User: The target is a PaaI family thioesterase from a Lachnospiraceae bacterium.

Target sequence: MEIIEIKEGYAKAVLRVDERKVNPIGSVHGGCLFTLADTTAGSAATSHGVWMTTLDADIHFMRPALHQKTLYAEANEIKRGANISLYSVSITDEEGAELVRATFTFASLHKPIEDMGPDNENR

Starting minibinder sequence: DEVIYSLRVRKLFDGDGDPFMLVEFEAYEPDGDDRPFRSETVEVEVEADDPDLALAAAAELLDLFPELH

Predicted structure:
């Protein structure tokens, strides 16, 4: 999978489906869809520059991802609190049909993603 | 006419302060009532400080529910 867009409180990912990701009938494994949703939501949650951890996820698989070549995931910020943040994810096929809807709850680890360490000895 | 699958994953801590994931799975008929025709709950031990491993553990548990294959 590949994250193709990140903005503050938003991320978009693309998943290319290959034979390792599908069951014998050609439906993308639910575990693969969960990982796509979580990674996309995590990218949106971390867009503000701090590490986040998942506290809760609620995922609905509403249509099978049958015979798909490409899937899209979009994560949108519902609410950003000082410690707790909420994100929605939608997974769609190439025609825009929604296959999965999810909500993720993250906690801030209050740790900058990049090490900003003491660059200034005057500190 | 599609069955709707609902998965809820929560990070919890046991009495010793060790993290685990609680995974709740439900399956609903599309035109049925508000009761699932299948419901399962599983606990998964996870590492506290690696969010990718915790998510991978939860994702592997989806393989225990063939309805999601």
């Amino acid at each position: 999978m590949e994250i193709i867009e990140i903005k503050e409180g938003y991320a978009k990912a693309v998943l290319r489906v290959d034979e390792r990701k599908v069951n014998p009938i050609g439906s993308v494994h639910g575990g693969c869809l969960f990982t796509l949703a979580d990674t996309t939501a995590g990218s949106a949650a971390t867009s503000h520059g701090v590490w986040m951890t998942t506290l809760d996820a609620d995922i609905h698989f509403m249509r099978p991802a049958l015979h798909q070549k490409t899937l899209y995931a979009e994560a949108n910020e519902i609410k950003r609190g000082a410690n707790i943040s909420l994100y929605s994810v939608s997974i769609t096929d190439e025609e825009g049909a929604e296959l999965v809807r999810a909500t993720f709850t993250f906690a801030s680890l209050h740790k900058p993603i990049e090490d900003m360490g003491p660059d200034n000895e005057n500190r | 006419d599609e069955v709707i699958y609902s998965l809820r994953v929560r990070k919890l801590f046991d009495g010793d302060g060790d993290p685990f994931m609680l995974v709740e799975f439900e399956a609903y008929e599309p035109d049925g009532d508000d009761r699932p025709f299948r419901s399962e709950t599983v606990e998964v031990e996870v590492e506290a400080d690696d969010p990718d491993l915790a998510l991978a553990a939860a994702a592997e548990l989806l393989d225990l529910f063939p309805e999601l294959h």

All structures and outcomes discussed here are computed predictions, plausible but unverified by measurement.

Can you tell me whether H69F in the binder improves or worsens binding?

Model: Neither; it is predicted to be neutral. His69, at the binder's tail, rests against target His29, whereas Phe69 lies against target Gly30 and Phe61. One contact seems simply to replace another, and the starting sequence remains the working design.

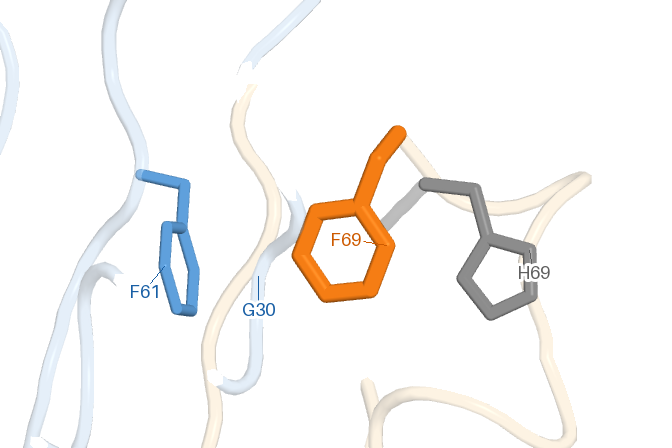
H69F near target Gly30 and Phe61, with the old binder overlaid on the new pose: old side chain gray, new one orange, target residues blue. These views use one predicted model apiece and draw its polar contacts as dashes; the text follows the consensus of the predictions, so the two can differ.

User: Is the combination of I4Y, R8I and A59Y an upgrade?

Model: No, a predicted downgrade, with no reliable placement on the target. In the binder's first strand, Ile4 grazes target Phe61, and Arg8 forms a salt bridge with target Asp56 that isoleucine cannot make. Ala59, on the helix, sits near target Gly31, Phe34 and Thr35, where tyrosine may not fit. Any of the three could be responsible.

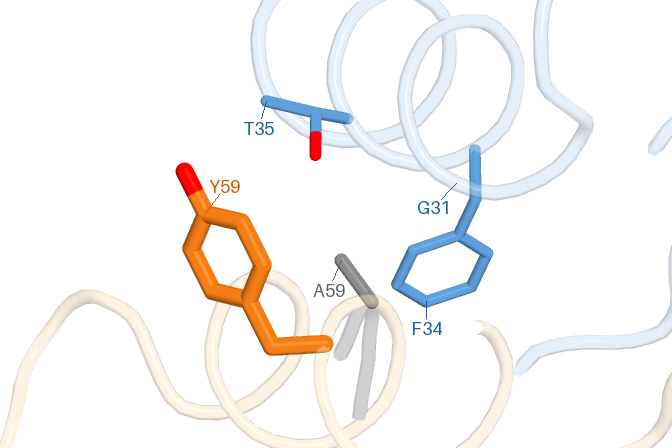
A59Y overlaid on the earlier design's pose, with target Gly31, Phe34 and Thr35.

User: Evaluate how E2Q, L7Q and P51I together compare with the working design.

Model: They probably underperform it, and the model cannot dock the variant with confidence. Binder Glu2 touches target Pro64, while Pro51 only brushes target Met52 and Thr53. Binder Leu7 pairs its backbone with target Ile59 and leans on target Phe34. Polar glutamine is a doubtful partner for that ring, though its effect isn't isolated.

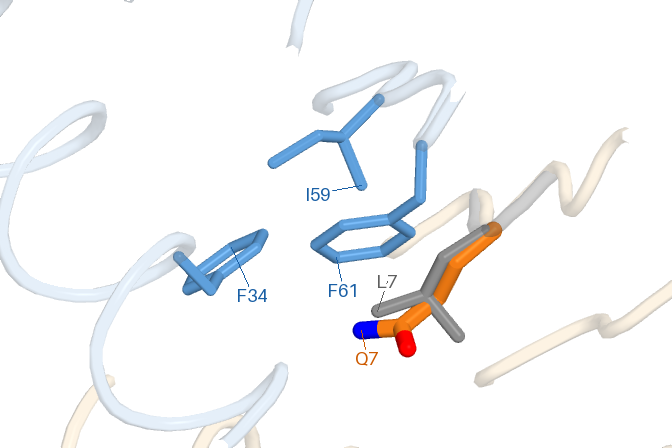
L7Q with target Phe34, Ile59 and Phe61.

User: If we introduced P66M, should we expect the binder to improve?

Model: Yes, a large improvement is expected. Pro66, in the binder's helix, makes no lasting contact, whereas Met66 settles against target Gly30 and Phe61. Its flexible, nonpolar chain suits a surface of bare glycine backbone and aromatic ring, and removing proline may also steady the helix.

Elsewhere, binder Val9 trades target Phe34 for Ala57, and binder Ser6 and Asp49 reach target His60 and Leu109, respectively. This becomes the working design.

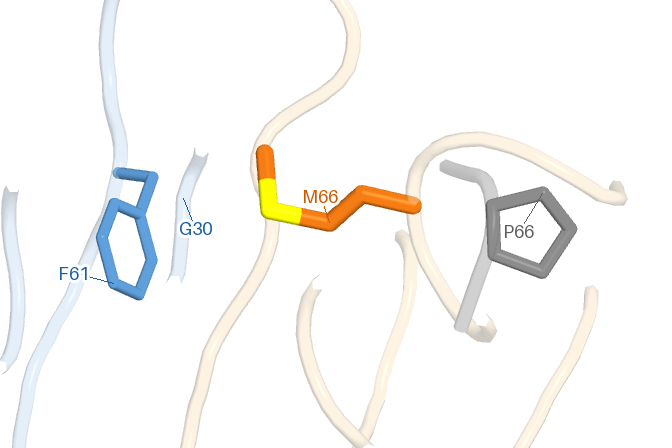
P66M with target Gly30 and Phe61.

User: Up, down or flat: how does the R10K, P51D and A59F variant affect binding?

Model: Sharply down in the prediction, with no trustworthy pose. Binder Arg10 lies against target Asp56, and lysine preserves its charge. Pro51 is only lightly in touch with target Thr53 and Thr54. Ala59 now nestles against target Gly31 and Phe34, so crowding by phenylalanine is a plausible but unproven cause.

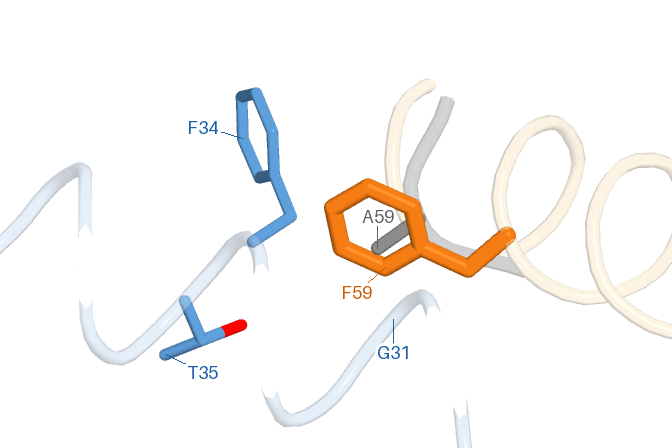
A59F with target Gly31, Phe34 and Thr35.

User: Can you tell me whether L7Q, V9I and M66G together improve or worsen binding?

Model: They are predicted to worsen it greatly, leaving the binder's position uncertain. Glutamine replaces the leucine that covers target Phe34 and Ile59, isoleucine enlarges the valine beside target Ala57, and glycine removes the side chain lying on target Gly30 and Phe61. Giving up nonpolar contact on both strand and helix is a likely explanation.

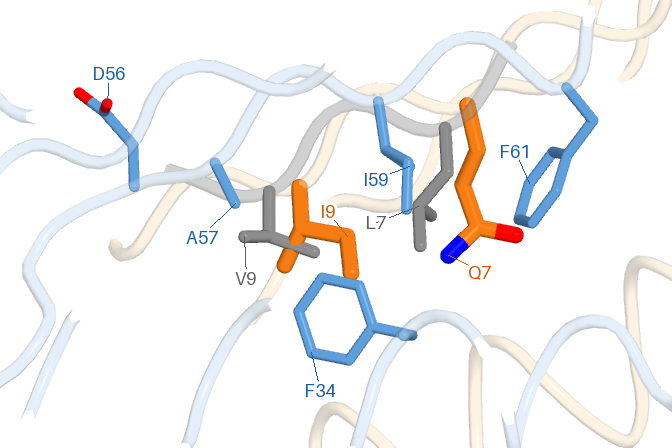
L7Q and V9I with target Phe34, Asp56, Ala57, Ile59 and Phe61.

User: Is A58M with A59I and L62Y an upgrade?

Model: No, a severe predicted downgrade, and no convincing complex emerges. All three lie on the binder's helix: Ala58 skims target Phe34, Ala59 meets target Gly31 and Phe34, and Leu62 meets target Gly30 and Phe61. Each replacement is bulkier, so together they may hold the helix away from the target.

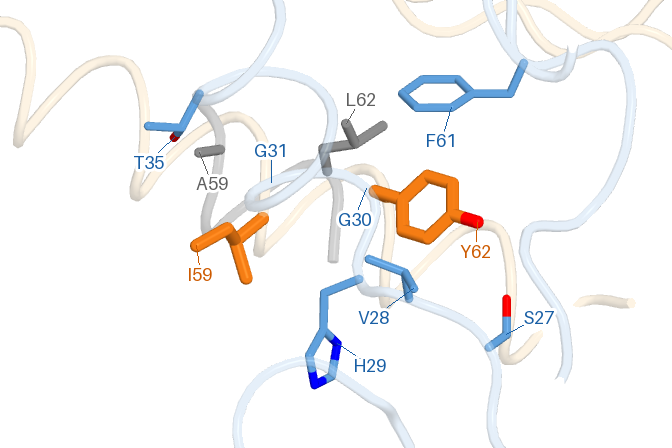
L62Y and A59I with nearby target residues, including His29, Gly30, Gly31 and Phe61.

User: Evaluate R8K, P51V and L55K against the working design.

Model: This design probably outperforms it. Binder Leu55 touches only target Phe34. Lys55 keeps that contact, adds a salt bridge with target Asp38 and hydrogen-bonds to target Thr54. Lysine's hydrocarbon stem and charged tip suit a ring with an acid beside it.

Binder Lys8 gives up the salt bridge to target Asp56 and rests on Asp58, while Val51, like the proline, hardly reaches the target. The contacts from binder Ser6 and Asp49 disappear. Lys55 is the likeliest contributor, but it isn't tested alone, and all three mutations enter the working design.

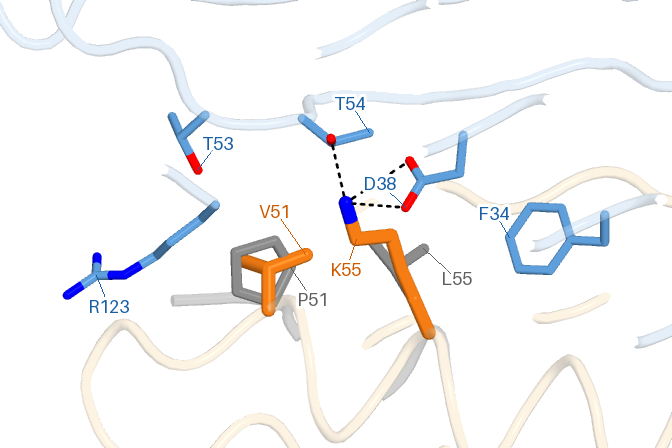
L55K and P51V with target Phe34, Asp38, Thr53, Thr54 and Arg123.

User: If we introduced K8R, should we expect an improvement?

Model: No, expect no meaningful change. Arginine keeps lysine's contact with target Asp58 and restores the salt bridge to target Asp56, and binder Ser6 returns to target His60. Either positive residue appears acceptable beside these acids, which suggests that R8K did not drive the previous gain. Lys8 stays.

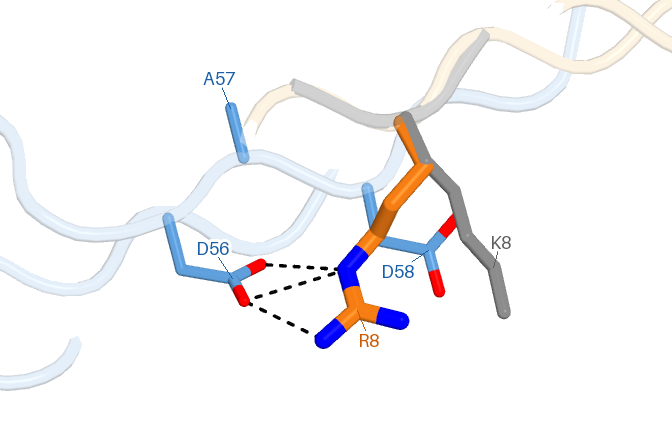
K8R with target Asp56, Ala57 and Asp58.

User: Up, down or flat for I4T, V9Y and K55S together?

Model: Down, by a wide predicted margin. Binder Thr4 meets target Met62, which isoleucine only grazed. Tyr9 keeps valine's backbone pairing with target Ala57, reaches target Phe34 and Thr54, and hydrogen-bonds to target Asp38. Ser55 still touches Phe34 but loses lysine's links to Asp38 and Thr54. Tyrosine takes over those partners, apparently without making up the loss, although the mutations can't be judged separately.

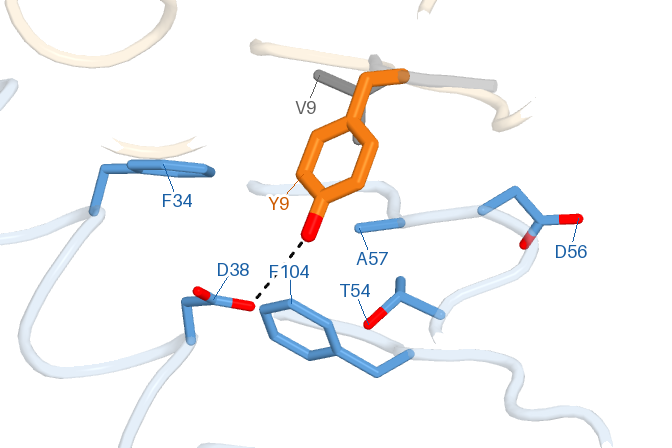
V9Y with target residues including Phe34, Asp38, Thr54 and Ala57.

User: Can you tell me whether E29H, D63N and L68N together improve or worsen binding?

Model: They improve it, according to the prediction. Binder loop positions 29 and 68 have no stable contact before or after. On the helix, Asn63 does what aspartate did, resting on target His29 and hydrogen-bonding to the backbone of target Gly30 and Gly31. Binder Glu2 lets go of target Pro64. The contacts don't explain the gain, but all three mutations join the working design.

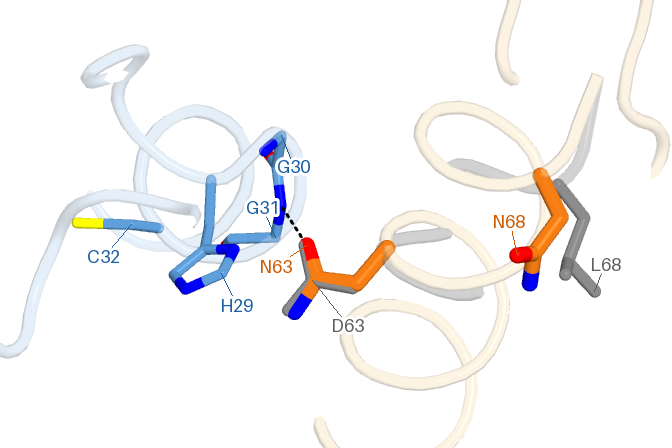
D63N and L68N, shown with target His29, Gly30, Gly31 and Cys32.

User: Is Y5F an upgrade?

Model: No, more of a predicted sidegrade. Like tyrosine, binder Phe5 pairs its backbone with target Phe61 and lies against that residue. The hydroxyl therefore seems dispensable. The working design keeps Tyr5.

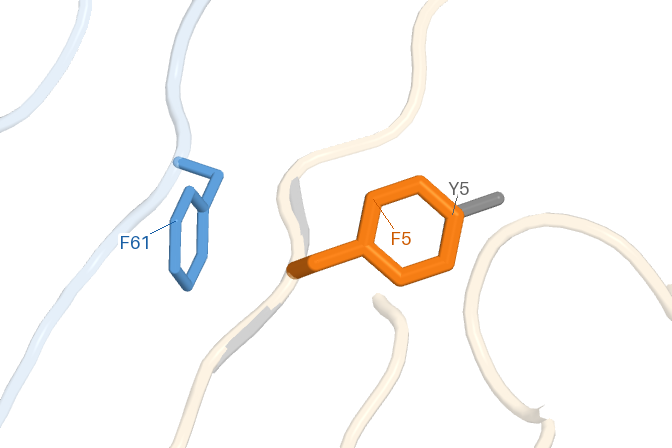
Y5F with target Phe61.

User: Evaluate how L7Y, K55E and E67H together affect the binder.

Model: They probably leave it far behind the working design. Binder Tyr7 keeps its backbone bond to target Ile59, but its side chain lies on target Phe61 instead of Phe34 and Ile59. Glu55 loses all of lysine's contacts, plausibly repelled by target Asp38. His67 loses glutamate's contact with target Asn23 and its hydrogen bond to target His29.

The whole binder also shifts, with Ala59 and Leu62 leaving their partners. New contacts from binder Ile4, Ser6 and Ala57 evidently don't compensate.

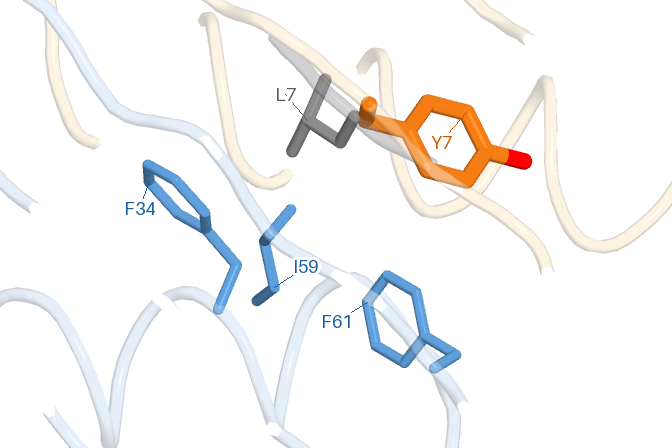
L7Y with target Phe34, Ile59 and Phe61.

User: If we introduced K8L, K11A and L62V, should we expect the binder to improve?

Model: No, expect a steep decline. Binder Leu8 rests on target Asp58, which lysine now only brushes. Ala11 retains the backbone bond to target Leu55 and also nudges against it. Val62 keeps target Gly30 and Phe61 and adds Gly31. Binder Val9 and Lys55 lose their packing on target Ala57 and Phe34, respectively, while other contacts form.

These changes hardly explain so large a drop. Removing positive charge near an acidic target strand could matter, as could valine's poor fit in helices.

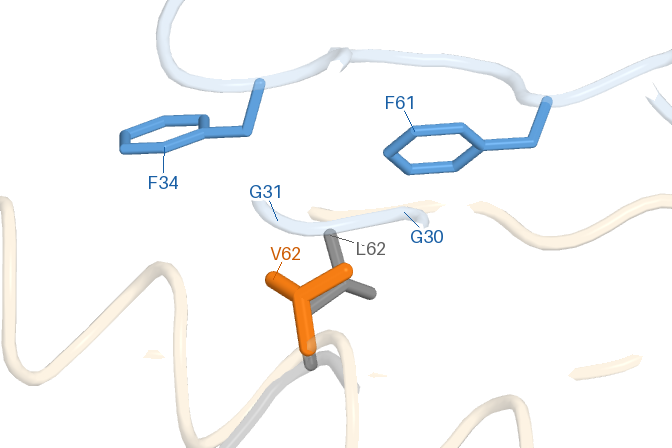
L62V with target Gly30, Gly31, Phe34 and Phe61.

User: Up, down or flat for L7S alone?

Model: Far down, the model predicts. Binder Ser7 keeps the backbone bond to target Ile59 but loses leucine's packing against target Phe34 and Ile59. Binder Val9 moves from target Ala57 to Phe34, and Ser6 and Glu67 gain contacts, without rescuing the design. This single mutation suggests that strand pairing is not enough and that the hydrophobic patch needs leucine's cover.

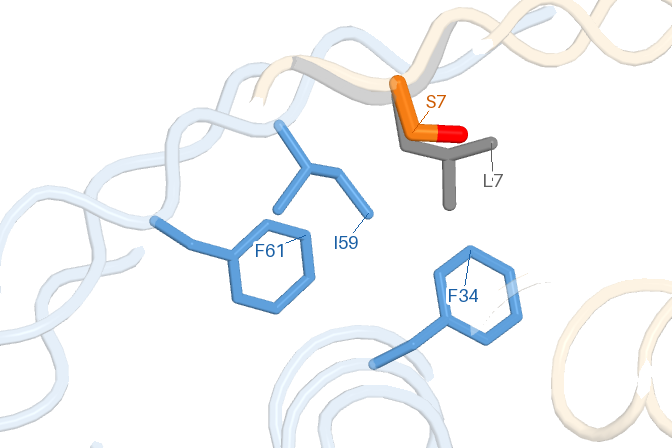
L7S with target Phe34, Ile59 and Phe61.

User: Can you tell me whether Y5F, K11F and T41F together improve or worsen binding?

Model: Neither; the prediction looks neutral. Binder Phe5 again behaves like tyrosine at target Phe61. Phe11 keeps the backbone bond to target Leu55 and adds contact with target Thr54, while binder Val9 loses its packing on target Ala57. Position 41, in the binder's third strand, stays clear of the target. Position 11 seems to work mainly through its backbone, and the working design is unchanged.

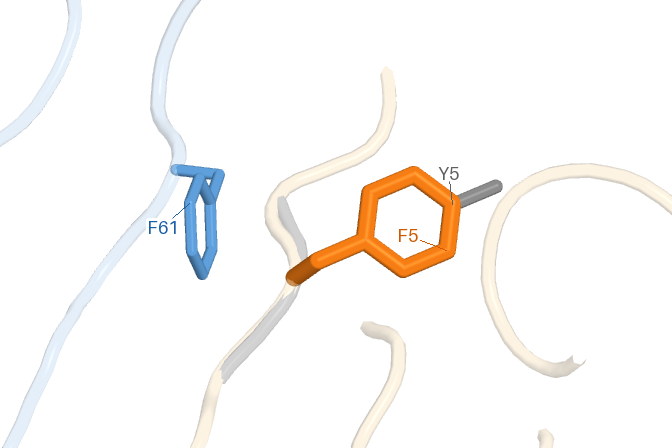
Y5F with target Phe61.

User: Is the K55R, A58G and E67K variant an upgrade?

Model: No, a major downgrade in the model. Binder Arg55 lies on target Phe34 and Thr35, missing lysine's bonds to Asp38 and Thr54, so positive charge alone does not guarantee them. Gly58 loses alanine's slight touch on target Phe34 and may loosen the helix. Lys67 leaves target Asn23 and His29 and merely grazes Pro24. Binder Leu7 and Val9 lose their packing too, so the cause may be shared.

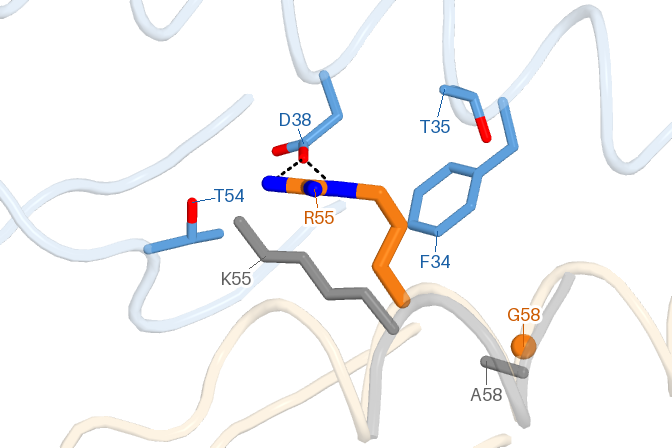
K55R and A58G with target Phe34, Thr35, Asp38 and Thr54.

User: Evaluate M66P against the working design.

Model: It probably underperforms it by a long way. Proline gives up methionine's contact with target Gly30 and Phe61. Binder Asn63 also loses its hydrogen bond to target Gly30, and Glu67 its bond to target His29, which suggests a disturbed helix end. Binder Ala58 and Leu62 gain contact with target Phe34, apparently to little benefit. The reversal supports the earlier gain from Met66.

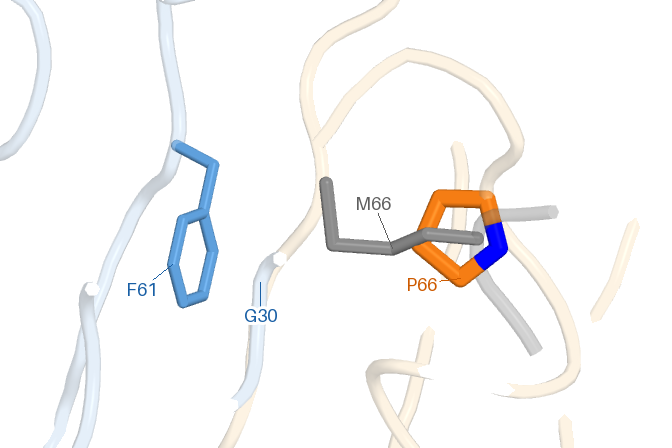
M66P with target Gly30 and Phe61.

User: If we introduced Y5F, A59L and E67H, should we expect an improvement?

Model: No, expect a large decline. Binder Phe5 keeps its contacts, and Leu59 touches target Gly31 as alanine does. His67 rests on target His29 but loses the hydrogen bond to it and the contact with target Asn23. Binder Lys55 also loses its bond to target Thr54, and Asn63 its packing on His29. Since Y5F alone looks neutral, suspicion falls on A59L, E67H or both.

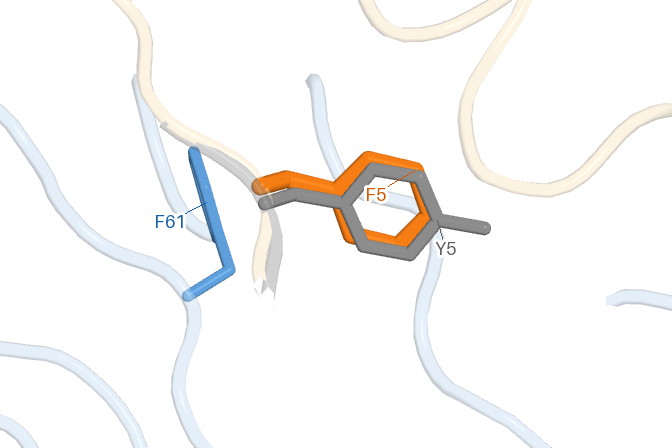
Y5F with target Phe61.

User: Which design comes out best, and what does this target want?

Model: The best carries R8K, E29H, P51V, L55K, D63N, P66M and L68N, and is predicted to bind far better than the start, with a confidently modelled interface.

Final sequence: DEVIYSLKVRKLFDGDGDPFMLVEFEAYHPDGDDRPFRSETVEVEVEADDVDLAKAAAAELLNLFMENH

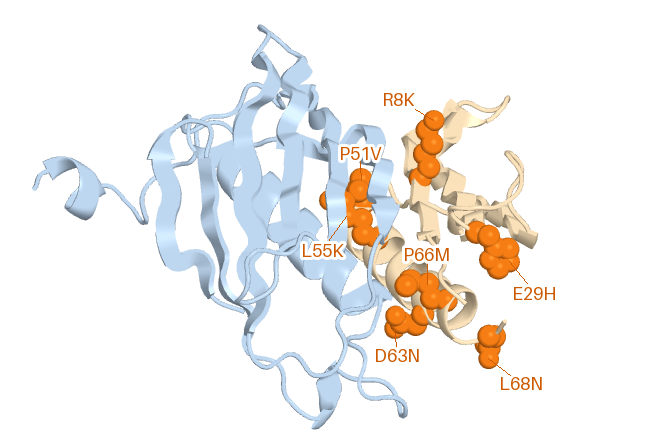
The final complex, with the target pale blue, the binder pale orange and side chains that differ from the start as orange spheres.

The predictions favor a binder strand whose residues 5, 7, 9 and 11 pair through the backbone with target Phe61, Ile59, Ala57 and Leu55. Tyrosine or phenylalanine serves at binder position 5, and lysine or arginine at 8. Leucine at 7, covering target Phe34 and Ile59, is strongly preferred to serine.

On the binder's helix, they favor methionine at 66 against target Gly30 and Phe61, with Leu62 alongside. The evidence for the other positions comes from combined mutations and is less certain. It points to lysine at 55 for target Asp38 and Thr54, a small alanine at 59 against Gly31, asparagine at 63 for the Gly30 and Gly31 backbone, and glutamate at 67 for His29.

The modelled results argue against a small polar residue at 7 or proline at 66 and, more tentatively, against added bulk at 59 or replacing Lys55 or Glu67.